# Designing a minibinder against a conjugal transfer protein

The surface covered by the binder was a patch of strands and adjoining loops on a conjugal transfer protein from Lactobacillaceae, where nonpolar side chains lay among polar and charged ones.

The target sequence, possibly a single domain of the protein: MGESYVRGIGGSPNPNRQEDDYYATPPRAIDDLLSKISLNKNIWECACGGGALSDKLIELGYNVVATDIKDRGAKKFDRVFNFLEDKTRPVNCDIVTNPPYKSATEFVTKALNTVTVGNKVCYFLKIQFLEGARRYEELYKHNELKHVFVYSKRISTAKNGEFDKYKTTAMCHAWFVWEKGYKGKPTIDWIY

The starting minibinder, 64 residues long: MSERVLASMDTIVPESELPDALQEAIAFAVPLFGDPDKGTSLRVRIRRLPDGKVRIRISEVKEE

Backbone model:
Amino acid sequence: MGESYVRGIGGSPNPNRQEDDYYATPPRAIDDLLSKISLNKNIWECACGGGALSDKLIELGYNVVATDIKDRGAKKFDRVFNFLEDKTRPVNCDIVTNPPYKSATEFVTKALNTVTVGNKVCYFLKIQFLEGARRYEELYKHNELKHVFVYSKRISTAKNGEFDKYKTTAMCHAWFVWEKGYKGKPTIDWIY
Amino acid sequence: MSERVLASMDTIVPESELPDALQEAIAFAVPLFGDPDKGTSLRVRIRRLPDGKVRIRISEVKEE
């Protein structure tokens, strides 16, 4: 399942939630990321969902390949693509997405084995992704995490991309930024 | 005989940047689109725009 958003609303399951519902990251999240770092002109959004991030990046002039396991209505959707199962080859691009949380570790590992040295993997994730013994062994032990940009105010996600109708999540989010080949300690900064 | 576009990418640069931008676009596209096992090919189109820029479009295509 290659969804690029957080399932569920605010930590309280909605009993009427349909299986195909998705929760999109608001497009401002790209502006927030760019206030902190620069991105490669060439970007792969590998779990693009309805295009909240990929369409915004295209509007800003980035060359974006947008894929997902299912076409969910992104304005530019390039193909159905199972990011985790396809053959890994080096690609000179940044990867930017909101991956499905349950496979986010695998999305990080695959992306770091895909991008060439110096390129970034930027995932919009719940802050709790920082912890966990399995994640330590698989991700953080290797020291490629470079930045965590924590939202000081919780950023709203939207059911099926309807940001003006639905708001609020109970969870804190952050941009996690890995850089292929980075050997230093990660830094933390805040988005307000 | 026609070609079906399976995927594409598109970038616009000033004309003076075309050689470097084309090289970078190809390096991005070939690993993502250029799989010989899929029986597809890459099509590169470069078009001058009125404002002194050029559009580079790379498409993965399959003949039908």
């Amino acid at each position: 399942m290659g969804e690029s958003y957080v399932r569920g609303i605010g930590g309280s399951p909605n009993p009427n939630r349909q299986e195909d519902d998705y929760y999109a990251t608001p497009p401002r999240a790209i502006d927030d990321l760019l206030s902190k770092i620069s991105l490669n002109k060439n970007i792969w959004e590998c779990a693009c969902g309805g295009g909240a991030l990929s369409d915004k990046l295209i509007e800003l002039g980035y060359n974006v390949v947008a894929t997902d396991i299912k076409d969910r209505g992104a304005k530019k959707f390039d193909r159905v693509f199972n990011f985790l199962e396809d053959k890994t080859r080096p690609v000179n691009c940044d990867i930017v997405t909101n991956p499905p949380y349950k496979s986010a570790t695998e999305f990080v590992t695959k992306a770091l084995n895909t991008v060439t040295v110096g390129n970034k993997v930027c995932y919009f994730l719940k802050i709790q992704f920082l912890e966990g013994a399995r994640r330590y062994e698989e991700l953080y032990k290797h020291n490629e995490l470079k930045h965590v940009f924590v939202y000081s105010k919780r950023i709203s996600t939207a059911k099926n991309g309807e940001f003006d109708k639905y708001k609020t999540t109970a969870m804190c989010h952050a941009w996690f930024v890995w850089e292929k080949g980075y050997k230093g300690k990660p830094t933390i900064d805040w988005i307000y | 005989m026609s070609e079906r576009v399976l995927a594409s990418m598109d970038t616009i640069v000033p004309e003076s940047e075309l050689p470097d931008a084309l090289q970078e676009a190809i390096a991005f596209a070939v690993p993502l689109f250029g799989d010989p096992d899929k029986g597809t090919s890459l099509r590169v189109r470069i078009r001058r725009l009125p404002d002194g820029k050029v559009r580079i479009r790379i498409s993965e295509v399959k003949e039908e």

Initially, the binder's first strand touched target Asn63, Val65, Lys76 and Asp78, while its helix rested on a group including target Trp44, Val65 and Val91. All structures and binding outcomes here were computed, and none was checked by experiment. Each trial made replacements in the best design so far, called the baseline.

## Trial 1: Phe28→Tyr and Leu32→Phe

Following Phe28→Tyr and Leu32→Phe in the binder's helix, the complex was predicted to be less stable. Phe28 had rested against target Asn42, Ile43, Val65, Val91 and Cys93, and binder Leu32 against target Trp44, Val65 and Val91. The variant could not be placed reliably, and the effects of the added hydroxyl and the new ring could not be separated.

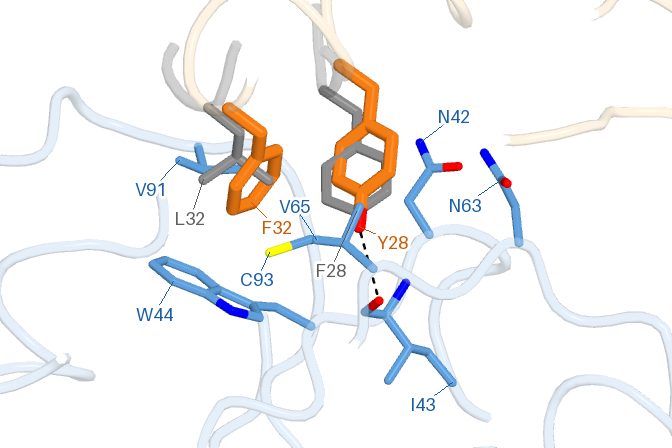
Phe28→Tyr and Leu32→Phe near target Asn42, Trp44, Val65 and Val91, with old side chains gray, new ones orange and target residues blue. Throughout, dashed lines are the polar contacts of just the one model drawn; the text counts only contacts that most of the models share.

## Trial 2: Thr11→Val

For the Thr11→Val variant, predicted binding deteriorated. Thr11, on the binder's first strand, had leaned on target Asn63. Valine has a methyl in place of threonine's hydroxyl, so polarity may have mattered here, although no dependable model of the complex emerged.

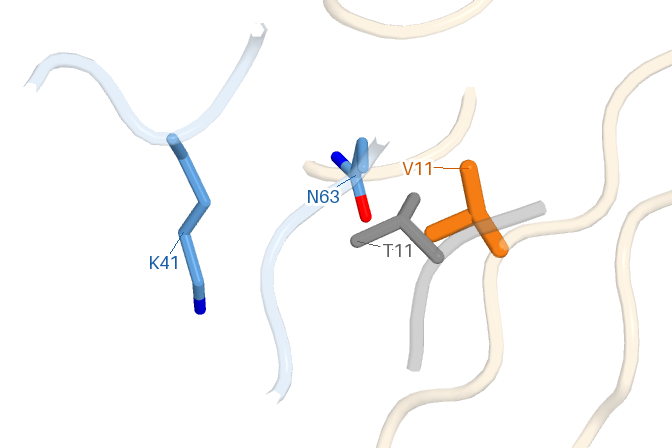
Thr11→Val beside target Lys41 and Asn63.

## Trial 3: Leu32→Phe, Lys38→Glu and Lys53→Arg

Against the target, Leu32→Phe, Lys38→Glu and Lys53→Arg made for a worse predicted binder. The binder's loop residue Lys38 had sat near target Arg79, while its Lys53 had no lasting contact. Reversing the charge at 38 might have relieved repulsion, but the variant's placement was uncertain and the contacts did not explain the loss.

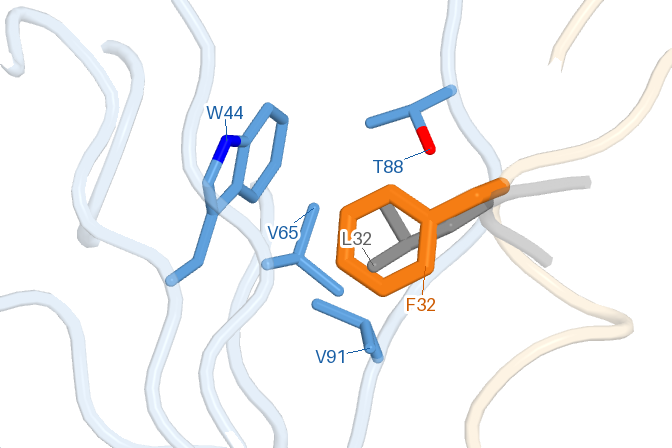
Leu32→Phe with target Trp44, Val65, Thr88 and Val91.

## Trial 4: Pro31→Met

Following Pro31→Met, the modelled complex was less stable. Pro31, in the binder's helix, had touched target Val91, and methionine yielded no trustworthy bound arrangement. A longer nonpolar side chain apparently offered no advantage there, and the starting design remained the baseline.

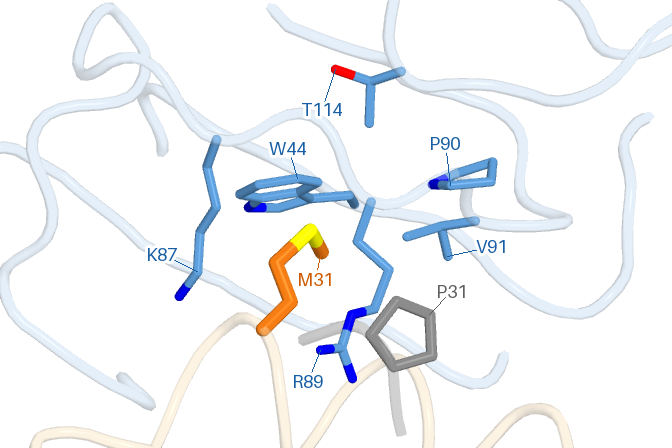
Pro31→Met near target Arg89, Pro90 and Val91.

## Trial 5: Pro31→Glu and Lys53→Arg

For the variant with Pro31→Glu and Lys53→Arg, predicted binding improved greatly. Binder Glu31 kept the contact with target Val91 and reached Asn92, hydrogen-bonding to its backbone. Arg53, on the binder's third strand, formed a salt bridge with target Glu59.

The binder also shifted. Its Met9 met target Val64, and its Asp10 settled against target Ile58 and exchanged a backbone hydrogen bond to Asn63 for one to Val64. Contacts from binder Ser8 to target Lys76 and from binder Thr11 to target Asn63 disappeared. A carboxylate suits a backbone amide and arginine suits an acid, so either replacement could have contributed. Both entered the baseline.

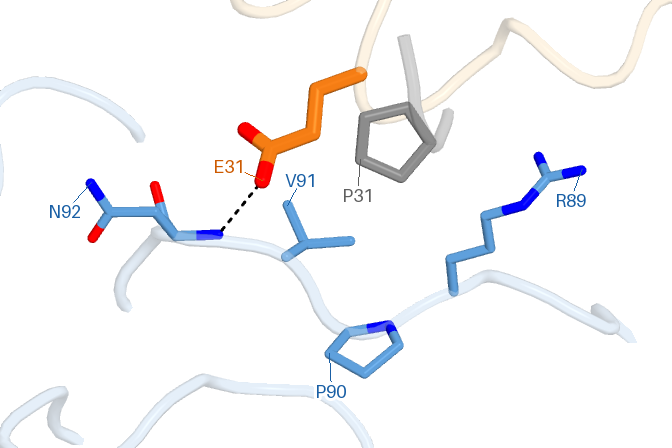
Pro31→Glu beside target Arg89, Pro90, Val91 and Asn92.

## Trial 6: Ser8→Glu

Ser8→Glu made for a better predicted binder. Both side chains at this first-strand position only grazed target Val64, Val65 and Ala66. Elsewhere, binder Leu32 and Phe33 gained contact with target Phe83, Leu32 made a backbone hydrogen bond to target Lys87, and binder Met9 left target Val64. The benefit therefore seemed indirect, and Glu8 was carried forward.

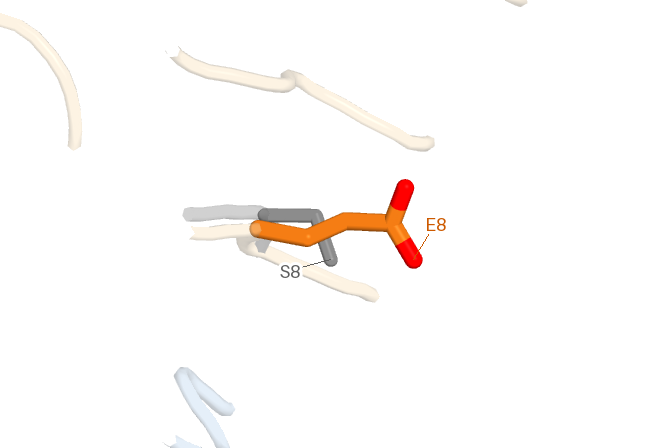
Ser8→Glu, with no target residue near enough to be drawn.

## Trial 7: Ala7→Leu, Asp10→Leu and Ile12→Val

Following Ala7→Leu, Asp10→Leu and Ile12→Val in the first strand, the complex was predicted to be far less stable. Binder Ala7 had lacked a steady partner, but Asp10 and Ile12 had both pressed against target Ile58 and bonded backbone to backbone with target Val64 and Ile58, respectively. No convincing complex remained, perhaps because that pairing was disturbed.

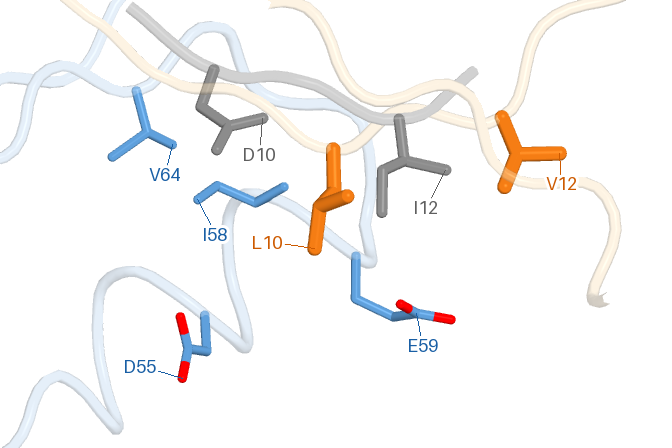
Asp10→Leu and Ile12→Val, overlaid on the baseline's pose, near target Asp55, Ile58, Glu59 and Val64.

## Trial 8: Val5→Tyr, Val13→Asn and Arg55→Ile

For the variant with Val5→Tyr, Val13→Asn and Arg55→Ile, computed binding deteriorated sharply. On the binder's strands, Val5 had made a backbone hydrogen bond to target Arg72, while Val13 and Arg55 had merely brushed target Gly61 and Ile58, respectively. These light contacts hardly explained why the variant found no clear position. Valine favors strands, so the binder's own fold may have suffered.

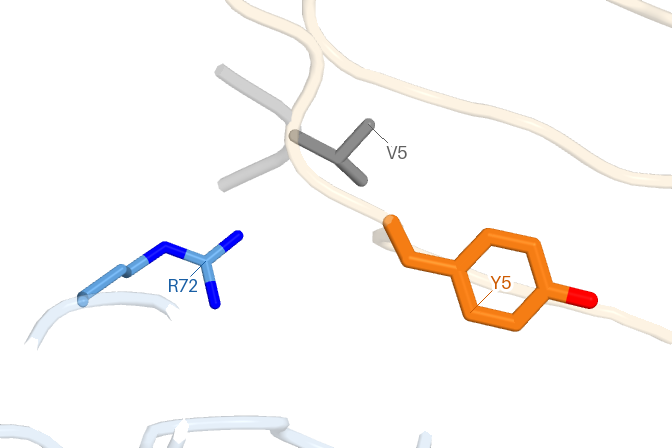
Val5→Tyr, overlaid on the baseline's pose, beside target Arg72.

## Trial 9: Asp10→Ser

Against the target, Asp10→Ser made for a worse binder in the prediction. Serine preserved both the contact with target Ile58 and the backbone bond to Val64, but binder Phe33 lost touch with target Phe83. The local contacts did not account for the result, though a change in the strand may have altered how the helix sat.

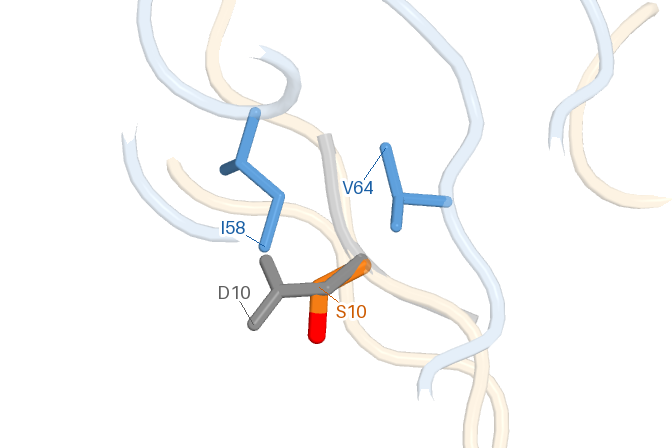
Asp10→Ser with target Ile58 and Val64.

## Trial 10: Leu32→Met and Phe33→Arg

Following Leu32→Met and Phe33→Arg, the computed complex was much less stable. The two original helix residues had together covered target Trp44, Val65, Phe83 and Val91. Bringing a charge onto this nonpolar patch was a plausible cost, but the variant had no reliable placement and methionine was not tried alone.

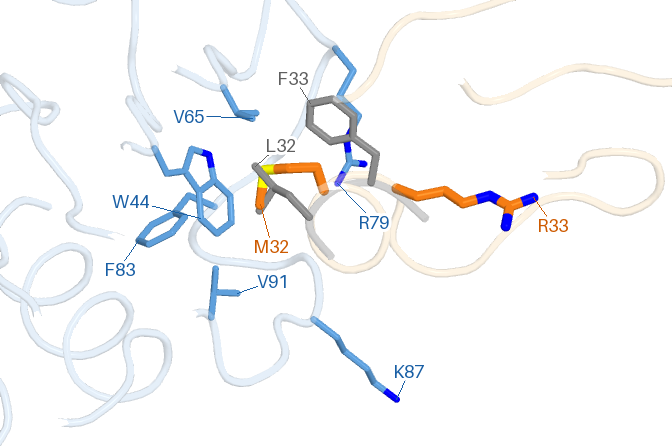
Leu32→Met and Phe33→Arg near target Trp44, Val65, Phe83 and Val91.

## Trial 11: Asp10→Glu and Glu31→Ile

For the variant with Asp10→Glu and Glu31→Ile, expected binding fell steeply. Isoleucine could not supply the side-chain hydrogen bond that binder Glu31 had made to target Asn92, and the longer acid at binder position 10 may have fitted poorly against target Ile58. Without a credible bound structure, both explanations remained inferences.

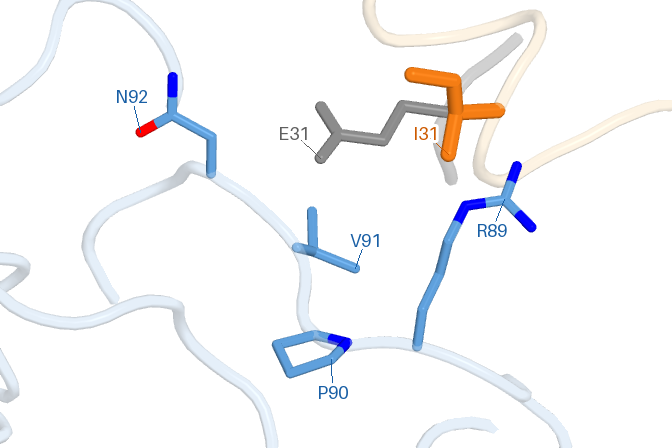
Glu31→Ile, overlaid on the baseline's pose, near target Arg89, Pro90, Val91 and Asn92.

## Trial 12: Phe33→Leu, Arg53→Lys and Arg55→His

Phe33→Leu, Arg53→Lys and Arg55→His made for an essentially unchanged predicted binder. Binder Leu33 still touched target Val65, but neither it nor Leu32 reached target Phe83. The salt bridge from binder position 53 to target Glu59 faded to a glancing contact, and binder His55 had no steady partner.

As the binder shifted, its Thr11 met target Asn63 and its Glu31 gained a backbone hydrogen bond to target Arg89. These gains may have offset the losses. The baseline was kept.

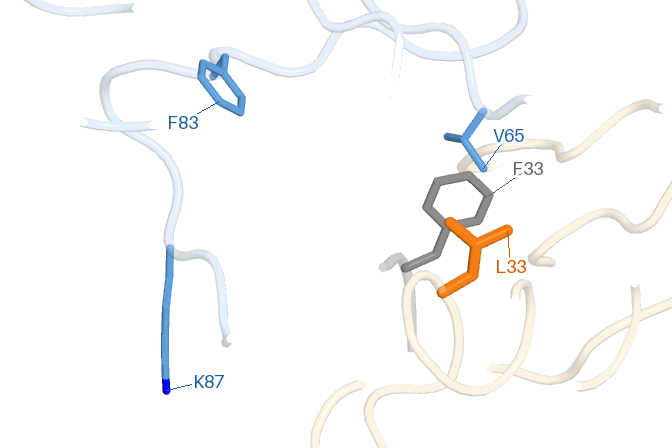
Phe33→Leu with target Val65, Phe83 and Lys87.

## Trial 13: Ala7→Gly, Met9→Leu and Leu32→Phe

Following Ala7→Gly, Met9→Leu and Leu32→Phe, the complex was predicted to be more stable. Binder position 7 still had no lasting contact, and Leu9 lay against target Asn63 and Val65 as methionine had. Binder Phe32 retained target Trp44 and Val65 but gave up Phe83, Val91 and the backbone bond to Lys87.

An aromatic ring may have suited Trp44, but no new partner explained the gain. Leu32→Phe had also appeared in two losing combinations, so its own effect remained unresolved. All three replacements joined the baseline.

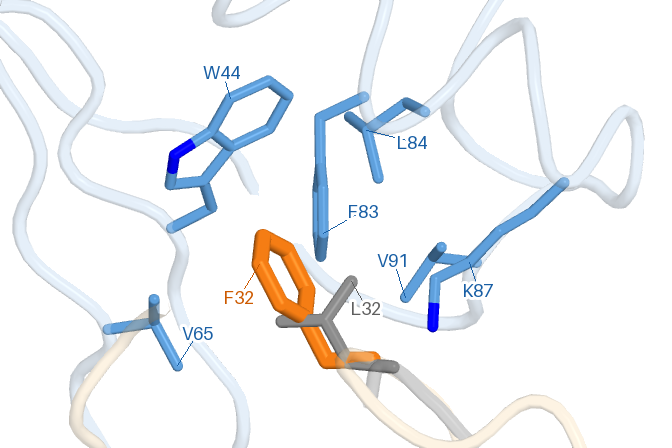
Leu32→Phe near target Trp44, Val65, Phe83 and Val91.

## Trial 14: Phe32→Asp, Lys38→Asp and Glu60→Trp

For the variant with Phe32→Asp, Lys38→Asp and Glu60→Trp, modelled binding deteriorated severely. Binder Lys38 and Glu60 had no persistent target contacts in the baseline, whereas Phe32 had covered target Trp44 and Val65. Replacing that ring with a small charged group seemed the likeliest reason that no well-defined complex appeared, though it was not isolated.

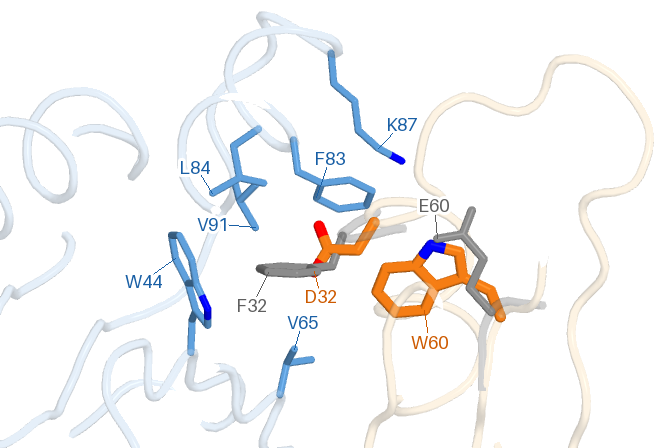
Phe32→Asp and Glu60→Trp, overlaid on the baseline's pose, with target Trp44, Val65 and Phe83.

## Trial 15: Gly34→Asp

Against the target, Gly34→Asp made for a far worse predicted binder. Gly34, in the loop after the binder's helix, had only skimmed target Arg89. Aspartate might have paired with that arginine, yet the variant could not be positioned with confidence. The loop may have needed glycine's small size or backbone freedom.

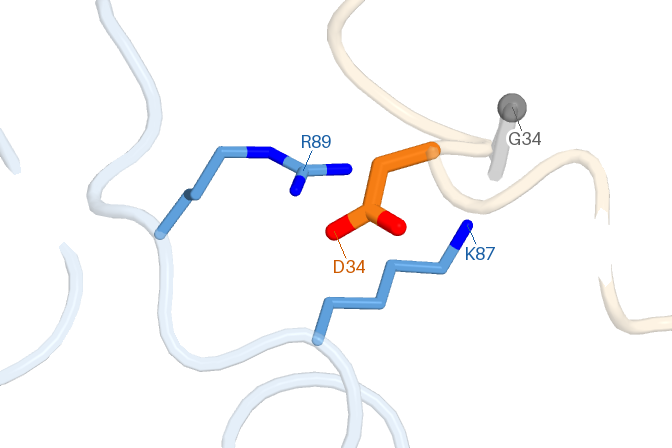
Gly34→Asp, overlaid on the baseline's pose, near target Lys87 and Arg89.

## The resulting design

The best design came from trial 13 and was predicted to bind far better than the start, with a confidently modelled interface. It carried Ala7→Gly, Ser8→Glu, Met9→Leu, Pro31→Glu, Leu32→Phe and Lys53→Arg.

Its sequence: MSERVLGELDTIVPESELPDALQEAIAFAVEFFGDPDKGTSLRVRIRRLPDGRVRIRISEVKEE

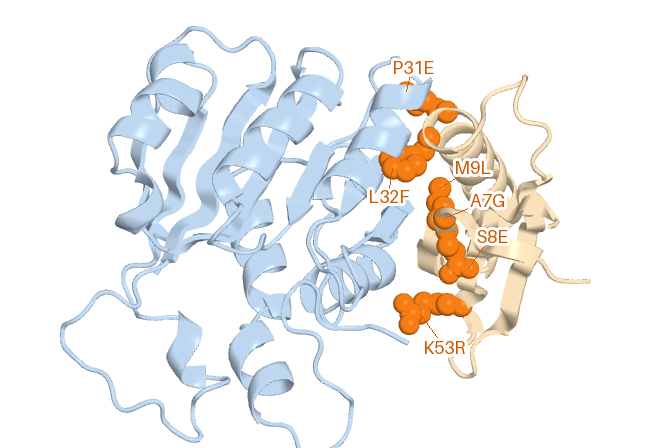
The whole final complex, with the target pale blue, the binder pale orange and side chains that differ from the start as orange spheres.

## What the predictions favored

On the binder's helix, the predictions favored large nonpolar side chains: Phe28 against target Ile43, Val65 and Cys93, Phe32 against Trp44 and Val65, and Phe33 against Val65. On its first strand, they favored nonpolar Leu9 over target Asn63 and Val65, polar Thr11 bonding to the target backbone at Gly61 and Tyr62, and Asp10 and Ile12 pairing backbones with the target around Ile58 and Val64.

Two polar links arrived together in the largest gain: binder Glu31 to the backbone of target Asn92, and binder Arg53 to target Glu59. Glutamate was also preferred to serine at binder position 8.

The predictions disfavored serine at binder position 10, valine at 11, methionine at 31 and especially aspartate at 34. Charges at 32 or 33 also looked best avoided, although that evidence came only from combined replacements.